Scientist: The target is a response regulatory domain-containing protein: MTMHPPATVLVVEDEAFLLFAIADELREAGFDVLEATNADQAIRFLEARQDIAILFTDIDMPGSMDGLRLSAAVRDRWPPIKIIITSGKRQPAQDAMPSGGVFLPKPYAPVTVAATIHGLLAWRTPAVKDR

The starting antibody Fv, numbered sequentially along each chain, is: VH: EVQLVESGGGLVQPGGSLRLSCAASGFKFSYFAMNWVRQAPGKGLEWVGQINVKPLGGTTHYAESVKGRFTISRDDSKNSLYLQMNSLKTEDTAVYYCARTDEHTPLIAYWGQGTTVTVSS VL: DIVMTQTPLSLSVTPGQPASISCKSSQSVVDPFGNTYFNWVLQKPGQSPQRLIYEGSNRDSGVPDRFSGSGSGTDFTLKISRVEAEDVGVYYCMQAYDDTTFGQGTKLEIK

Predicted structure:
Amino acid sequence: MTMHPPATVLVVEDEAFLLFAIADELREAGFDVLEATNADQAIRFLEARQDIAILFTDIDMPGSMDGLRLSAAVRDRWPPIKIIITSGKRQPAQDAMPSGGVFLPKPYAPVTVAATIHGLLAWRTPAVKDR
Amino acid sequence: EVQLVESGGGLVQPGGSLRLSCAASGFKFSYFAMNWVRQAPGKGLEWVGQINVKPLGGTTHYAESVKGRFTISRDDSKNSLYLQMNSLKTEDTAVYYCARTDEHTPLIAYWGQGTTVTVSS
Amino acid sequence: DIVMTQTPLSLSVTPGQPASISCKSSQSVVDPFGNTYFNWVLQKPGQSPQRLIYEGSNRDSGVPDRFSGSGSGTDFTLKISRVEAEDVGVYYCMQAYDDTTFGQGTKLEIK
């Protein structure tokens, strides 16, 4: 077994039970997880931490900005971070998606989220080719 | 324990076809991009291609030397990786290895035992 | 394609003596986070390849501490402080920053 630090995933979800469930599953999959219930908390983590590799955010969140606006800010300020956006509503237009971002429609299986994260870290995706 | 076991190698004539399989166990196969790497007799290692995870479309990428002739596929329900080789040439003679990436980088972490393909008249 | 150039391609070393292998990539294999997409791989005689050093400098499980990896950007070095008979084989560098490519290999022999 190799000894290196796990990748850190920032999960942004305003529904506390769903946030706990996905965070727990991702930790069991071997990720380090930071939990935020809104964009302001997420930004505080991003400003405080240098090791965040993945943003996984819901679009439909109350507060100062929704998940699409958060994602745009992250792409602008922290360009290496890989971005996954989820929603129960229709997928955003391609020009509204952050460059290289991936959309996972709700409902999602937590194992699908984990596989997506591994794929983003280990491979170029079709979304990256489309930027 | 991660295990990768290749099979399907053998003797085939130039222009022929062959399908290799890799049986995976000891990890969540659906989580990982998978690679094929080959080694011609007395030569170094050569990357053949990679297939990504299904949620990202299961997309593939190939070395130029095999593009259009080789196809990588996966069946996550069977924990299996495949390499379909068509229009085989003598320079395709090699040991073929199944390989898995590390948990959070595209670097190869685990290698199978290899299966031998001989392309000869 | 990122070209990986190893030197030397062959080493003959008296047991107990040090060995050093260099690998140079045609472009940086380090990302903006500072992650290093570079491994050293060992293939012992009659065996499949196995990871030896990952991400430039980290020894894989079970690798003796006489092995060390160093370098960054485009220049990487593998050192063996005291070569033993079990160290014989071919050492490959590899990158995975853009697809995957391997160096030509360095054959290590005793004597």
């Amino acid at each position: 077994m190799t000894m290196h630090p796990p990748a850190t995933v920032l999960v942004v979800e305003d529904e506390a039970f769903l946030l706990f469930a996905i965070a727990d599953e991702l930790r069991e999959a071997g990720f380090d997880v930071l939990e935020a219930t809104n964009a302001d908390q997420a930004i505080r983590f991003l400003e405080a931490r240098q090791d965040i590799a993945i943003l996984f955010t819901d679009i439909d969140m109350p507060g100062s900005m929704d998940g699409l606006r958060l994602s745009a800010a992250v792409r602008d300020r922290w360009p290496p971070i890989k971005i996954i956006i989820t929603s129960g509503k229709r997928q955003p237009a391609q020009d509204a998606m952050p460059s290289g971002g991936v959309f996972l429609p709700k409902p999602y299986a937590p194992v699908t989220v984990a596989a997506t994260i591994h794929g983003l870290l280990a491979w170029r995706t079709p979304a990256v080719k489309d930027r | 324990e991660v295990q990768l076991v290749e099979s399907g190698g053998g003797l085939v004539q130039p222009g022929g076809s062959l399908r290799l399989s890799c049986a995976a166990s000891g990890f969540k196969f659906s989580y990982f991009a998978m690679n094929w790497v080959r080694q011609a007799p007395g030569k170094g290692l050569e990357w053949v291609g990679q297939i990504n995870v299904k949620p990202l479309g299961g997309t593939t990428h190939y070395a130029e030397s095999v593009k259009g002739r080789f196809t990588i596929s996966r069946d996550d329900s069977k924990n299996s990786l495949y390499l379909q080789m068509n229009s085989l040439k003598t320079e395709d003679t090699a040991v073929y290895y199944c390989a898995r990436t590390d948990e959070h980088t595209p670097l190869i972490a685990y290698w199978g035992q290899g299966t031998t393909v001989t392309v000869s008249s | 394609d990122i070209v990986m150039t190893q030197t030397p391609l062959s080493l003959s070393v008296t047991p107990g003596q040090p060995a050093s292998i260099s690998c140079k990539s045609s472009q940086s294999v380090v990302d903006p986070f500072g992650n290093t997409y570079f491994n050293w791989v060992l293939q012992k005689p009659g065996q499949s390849p196995q990871r030896l050093i990952y991400e430039g400098s980290n020894r894989d499980s079970g690798v003796p501490d006489r092995f060390s990896g160093s370098g960054s950007g485009t220049d990487f070095t593998l050192k063996i402080s005291r070569v033993e008979a079990e160290d014989v084989g071919v050492y490959y560098c590899m990158q995975a920053y853009d697809d995957t490519t391997f160096g030509q290999g360095t054959k290590l022999e005793i004597k």

Colleague: All structures and outcomes here are computed predictions, with no confirmation by experiment.

Scientist: In the light chain, L:Asp98 grazes target Arg124. How would a mutant carrying L:aspartate 98 to serine fare?

Colleague: Likely worse than the start, which remains our template, the best design so far. No reliable pose emerges; perhaps a negative charge matters beside that arginine.

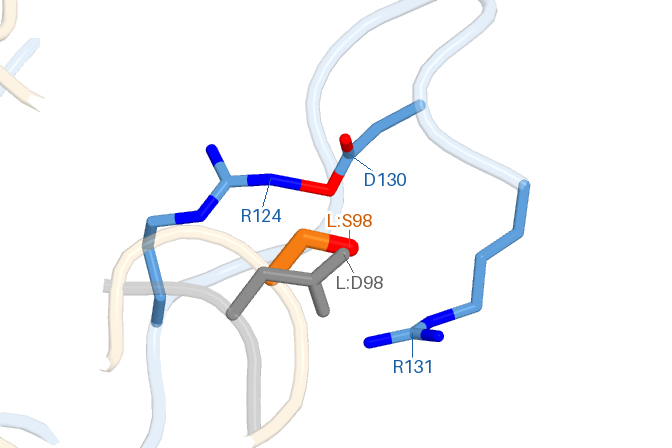
L:aspartate 98 to serine near Arg124, Asp130 and Arg131, with the old side chain gray, the new orange and target residues blue. Each close-up shows one of several predicted models, with close polar atoms joined by dashes; the text counts only contacts that most of the models share.

Scientist: In the heavy chain, H:Ser30 brushes target Ala115. Would H:serine 30 to proline compromise the hold?

Colleague: Probably, yes. The mutant's placement is uncertain, but proline may restrict the CDR-H1 backbone unhelpfully.

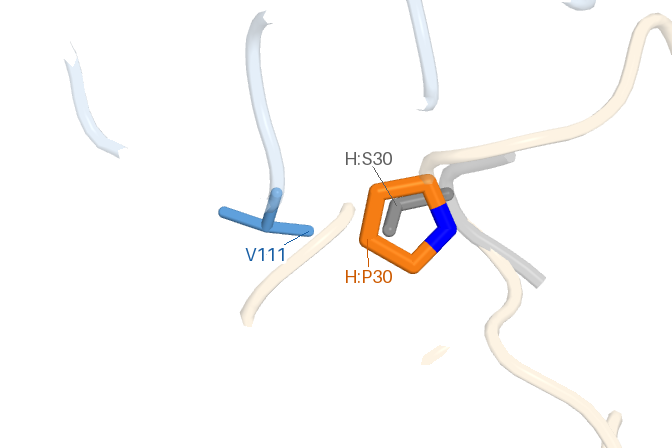
H:serine 30 to proline, with target Val111.

Scientist: H:Tyr31 lies against Val111, Ala114, Ala115 and His118 on a target helix. Is H:tyrosine 31 to leucine favourable?

Colleague: Unfavourable, by prediction, with no dependable pose. Leucine may cover that helical face less well than a flat ring.

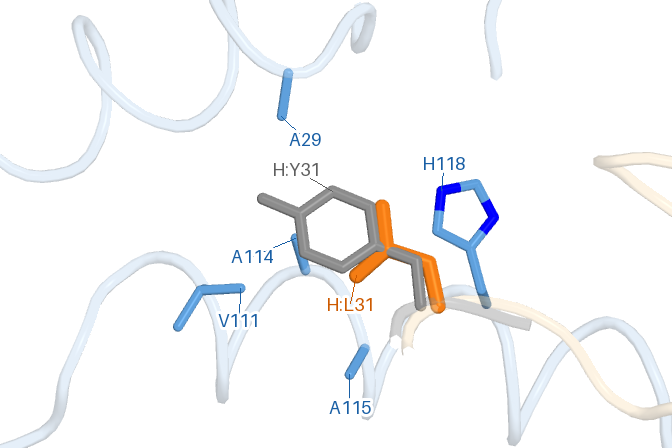
H:tyrosine 31 to leucine, with target Val111, Ala114, Ala115 and His118.

Scientist: In CDR-H3, H:Pro106 rests on target Ala122. Is H:proline 106 to valine predicted to improve things?

Colleague: No, it is a step backward. The pose is unresolved, though proline's rigidity may help shape the loop.

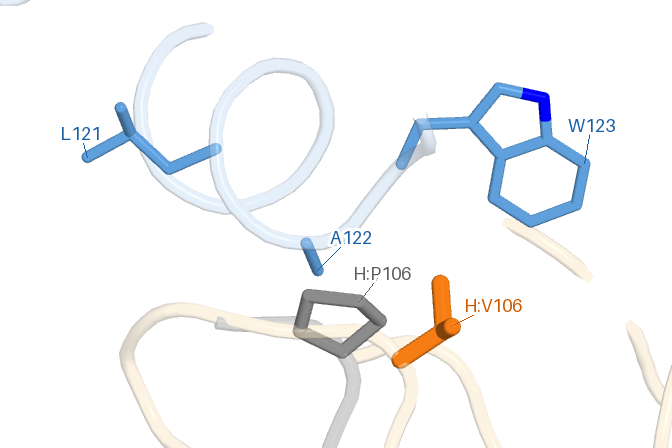
H:proline 106 to valine, with target Leu121, Ala122 and Trp123.

Scientist: H:His104 meets target His4 and Ala7, while L:Phe33 in CDR-L1 meets target Pro80 and Ile81. How would H:histidine 104 to tyrosine fare with L:phenylalanine 33 to threonine?

Colleague: Likely better, and this becomes the template. H:Tyr104 contacts target His4, Pro5, Pro6, Ala7, Phe31 and Leu121, and hydrogen-bonds to the Gly30 backbone. L:Thr33 keeps only Pro80. Elsewhere, hydrogen bonds join H:Asn52 to the target's Gly119 backbone, and the L:Tyr97 backbone to target Arg124. Tyrosine plausibly fills a largely nonpolar pocket, but this mutant cannot separate the swaps.

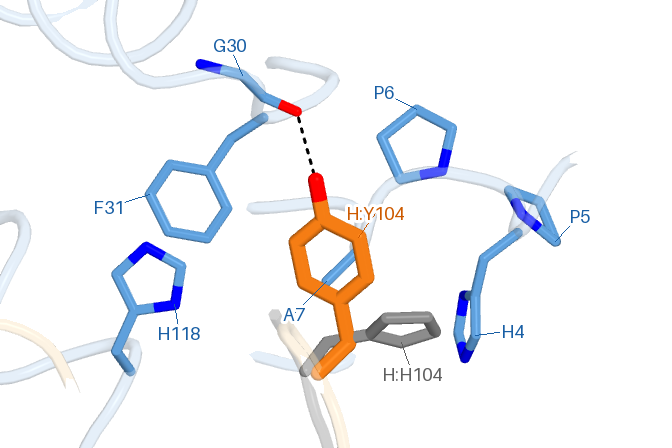
H:histidine 104 to tyrosine, with target His4, Pro6, Ala7, Gly30 and Phe31.

Scientist: Would H:proline 106 to serine, at the contact with target Ala122, loosen the hold?

Colleague: Likely so. Serine still meets Ala122, so contacts don't explain it. Like valine, it may leave the loop too flexible.

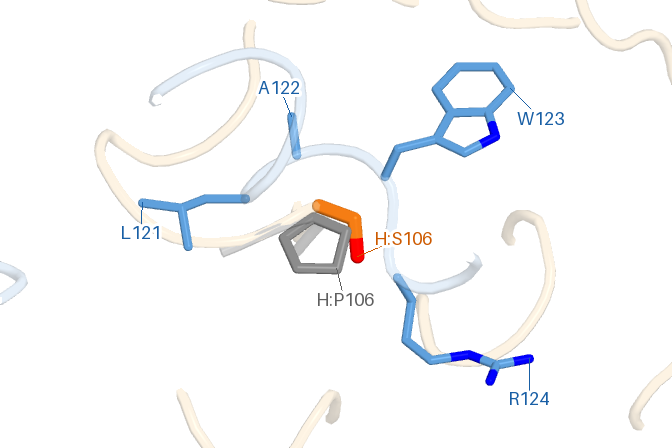
H:proline 106 to serine, with target Leu121 through Arg124.

Scientist: L:Asp60 in CDR-L2 just reaches target Thr2. Is L:aspartate 60 to serine favourable or unfavourable?

Colleague: Neither; it looks neutral in the prediction, so the template stays. Serine makes no lasting contact, suggesting a peripheral position.

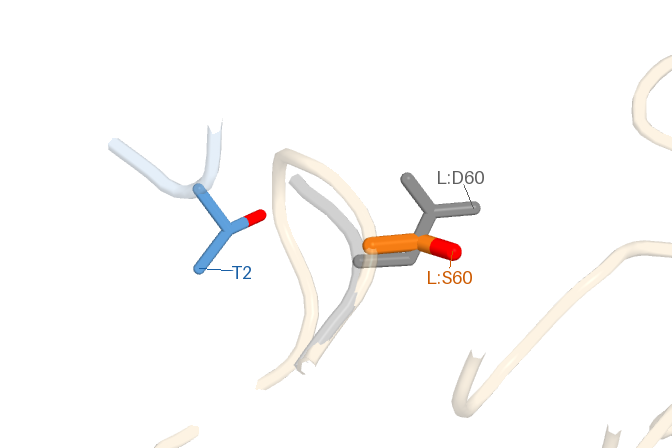
L:aspartate 60 to serine, with target Thr2.

Scientist: In CDR-H2, H:Asn52 bonds to the target's Gly119 backbone and touches Trp123, while H:Leu56 covers target Val102, Thr116, Gly119 and Leu120. Is H:asparagine 52 to valine with H:leucine 56 to tyrosine a predicted improvement?

Colleague: No, a large step backward, without a trustworthy pose. Valine cannot make that side-chain hydrogen bond, and tyrosine may crowd the helix; either could be responsible.

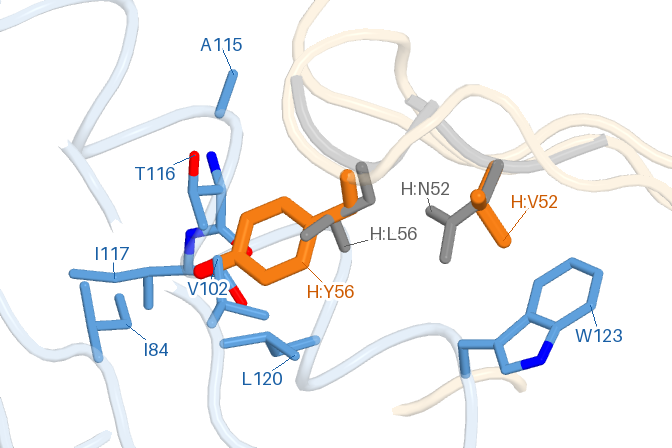
H:asparagine 52 to valine and H:leucine 56 to tyrosine, overlaid on the template's pose, with target Val102, Thr116, Leu120 and Trp123.

Scientist: H:Thr105 skims target His4, Leu121 and Ala122, and L:Tyr37 leans on target Arg124. How would H:threonine 105 to asparagine plus L:tyrosine 37 to leucine compare?

Colleague: Likely better, and both enter the template. H:Asn105 skims the same residues, L:Leu37 has no persistent target contact, and L:Tyr97 loses its bond and packing with Arg124. These contacts don't explain the gain.

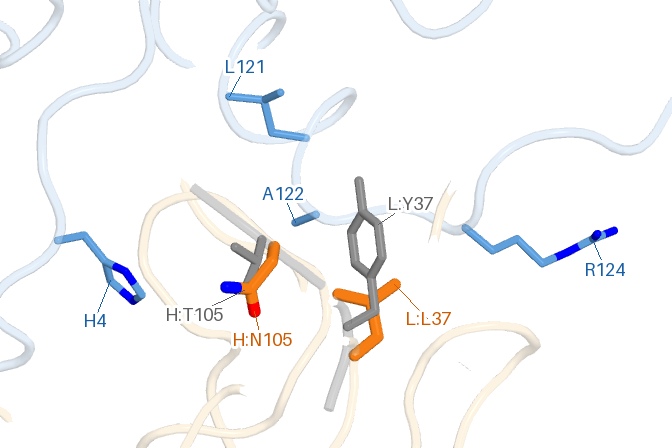
H:threonine 105 to asparagine and L:tyrosine 37 to leucine, with target His4, Leu121, Ala122 and Arg124.

Scientist: L:Thr33 touches target Pro80. Would L:threonine 33 to phenylalanine compromise the hold?

Colleague: Unlikely; it would probably tighten, and the template takes this swap. The restored ring spans target Ile52, Ala53, Pro80 and Ile81, a hydrophobic patch that seems to suit it. That suggests H:Tyr104 drove the earlier paired gain.

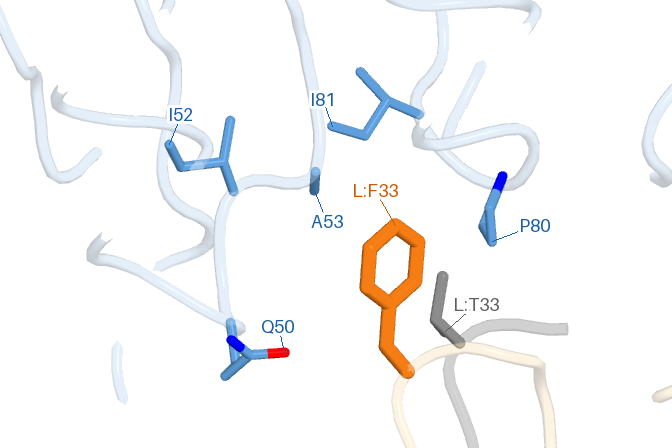
L:threonine 33 to phenylalanine, with target Ile52, Ala53, Pro80 and Ile81.

Scientist: H:Pro55 sits on target Thr112, Ala115 and Thr116, and L:Asp98 now forms salt bridges with target Arg124 and Lys129. Is H:proline 55 to tryptophan with L:aspartate 98 to tyrosine favourable?

Colleague: It is predicted to be strongly unfavourable, and no pose is convincing. Tryptophan may be too bulky against the helix, while tyrosine lacks the charge for those bridges. Their separate effects are unknown.

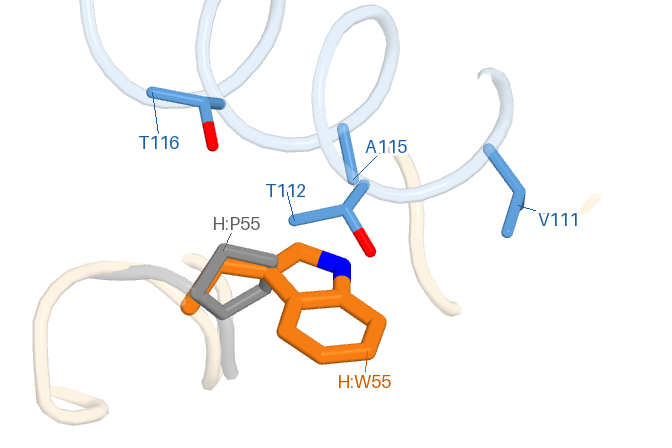
H:proline 55 to tryptophan, with target Thr112, Ala115 and Thr116.

Scientist: With H:Tyr31 on the target helix and L:Asp98 in those bridges, is H:tyrosine 31 to leucine plus L:aspartate 98 to leucine expected to be an improvement?

Colleague: No, a major setback. H:Leu31 keeps target Ala114, Ala115 and His118 but loses Val111. L:Leu98 gives up the bridges and merely brushes target Pro126 and Ala127. Both losses may contribute, since single swaps at each position also fare worse.

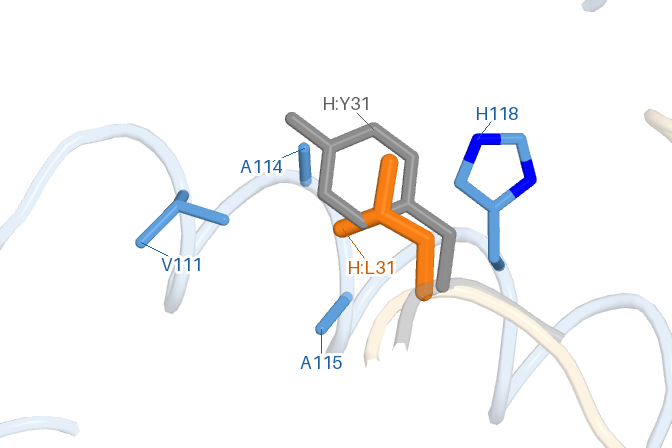
H:tyrosine 31 to leucine, with target Val111, Ala114, Ala115 and His118.

Scientist: H:Leu56 spans the target's strand residue Val102 and helical Thr116, Gly119 and Leu120. Would H:leucine 56 to valine weaken the hold?

Colleague: Yes, probably. Valine keeps the helix contacts but seems too short for Val102. H:Val53 also loses target Gly119, and H:Thr101 loses target Ala122.

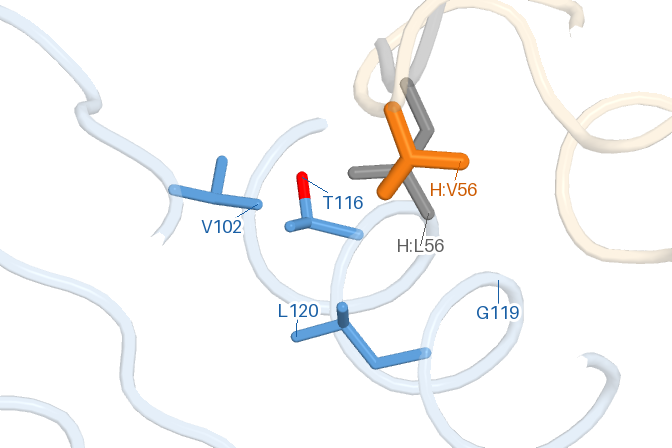
H:leucine 56 to valine, with target Val102, Thr116, Gly119 and Leu120.

Scientist: H:Tyr31 still covers target Val111, Ala114, Ala115 and His118. Is H:tyrosine 31 to tryptophan favourable or unfavourable?

Colleague: Very unfavourable, as modelled. Tryptophan trades target Val111 for Ala29. Although H:Tyr104 gains target His118, it loses its hydrogen bond to Gly30, as H:Asn52 does to Gly119. The larger ring may shift the neighbouring loops.

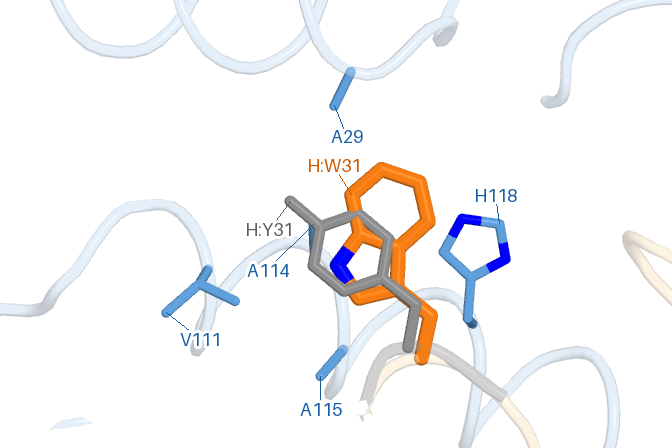
H:tyrosine 31 to tryptophan, with target Ala29, Val111, Ala114, Ala115 and His118.

Scientist: H:Ala33 in CDR-H1 hardly reaches target Ala122. How would H:alanine 33 to valine fare?

Colleague: Likely better, so it joins the template. Valine settles against target Ala122 and Trp123. Filling that space apparently outweighs H:Asn52 losing its bond and packing with target Gly119.

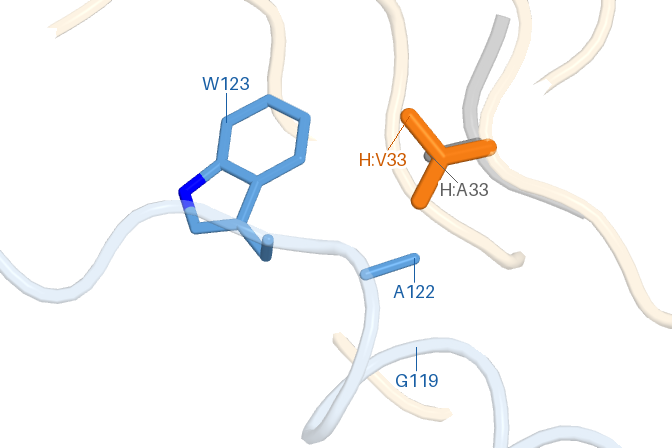
H:alanine 33 to valine, with target Gly119, Ala122 and Trp123.

Scientist: L:Pro32 lies on target Pro80. Would L:proline 32 to aspartate compromise the hold?

Colleague: Unlikely; it probably stays about the same, and the template is unchanged. Aspartate still meets Pro80, so proline seems dispensable here. New contacts from H:Pro106 to target Arg124 and L:Asp98 to target Pro126 bring no evident benefit.

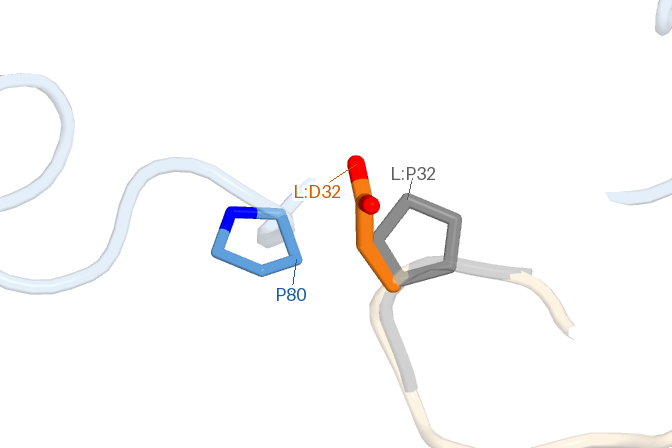
L:proline 32 to aspartate, with target Pro80.

Scientist: Which design ranks best overall?

Colleague: The one carrying H:Val33, H:Tyr104, H:Asn105 and L:Leu37. It has a confidently modelled interface and is predicted to be far better than the start: VH: EVQLVESGGGLVQPGGSLRLSCAASGFKFSYFVMNWVRQAPGKGLEWVGQINVKPLGGTTHYAESVKGRFTISRDDSKNSLYLQMNSLKTEDTAVYYCARTDEYNPLIAYWGQGTTVTVSS VL: DIVMTQTPLSLSVTPGQPASISCKSSQSVVDPFGNTLFNWVLQKPGQSPQRLIYEGSNRDSGVPDRFSGSGSGTDFTLKISRVEAEDVGVYYCMQAYDDTTFGQGTKLEIK

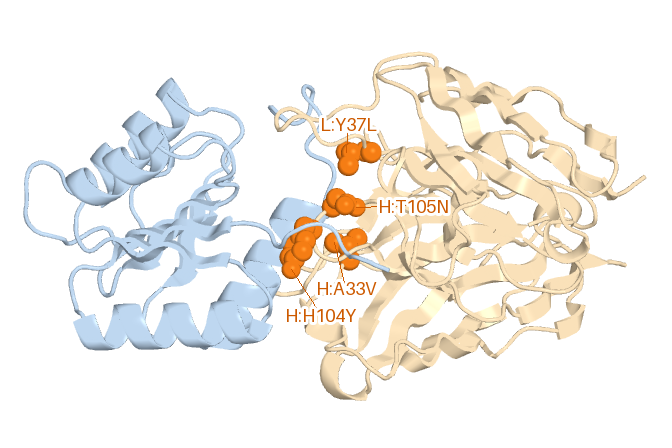
The final complex, with the target pale blue, the binder pale orange and side chains differing from the start as orange spheres.

Scientist: What does this target want from a binder?

Colleague: The predictions favour closely fitted side chains along the target helix from Val111 to Ala122 and the adjoining Trp123. That means a medium-sized aromatic at H:Tyr31, a small branched hydrophobe at H:Val33, rigidity at H:Pro106, and enough length at H:Leu56 to reach target Val102.

Beyond the helix, they favour a hydrogen-bonding ring at H:Tyr104 for the pocket by target Gly30, a nonpolar ring at L:Phe33 for target Pro80 and Ile81, and a negative charge at L:Asp98 for target Arg124. H:Asn105 and L:Leu37 are supported only as a pair.

They argue against shrinking or enlarging H:Tyr31, shortening H:Leu56, neutralising L:Asp98, replacing H:Pro106 or putting proline in place of H:Ser30. Bulky aromatics replacing H:Pro55 or H:Leu56 also look risky, though that evidence comes only from paired swaps.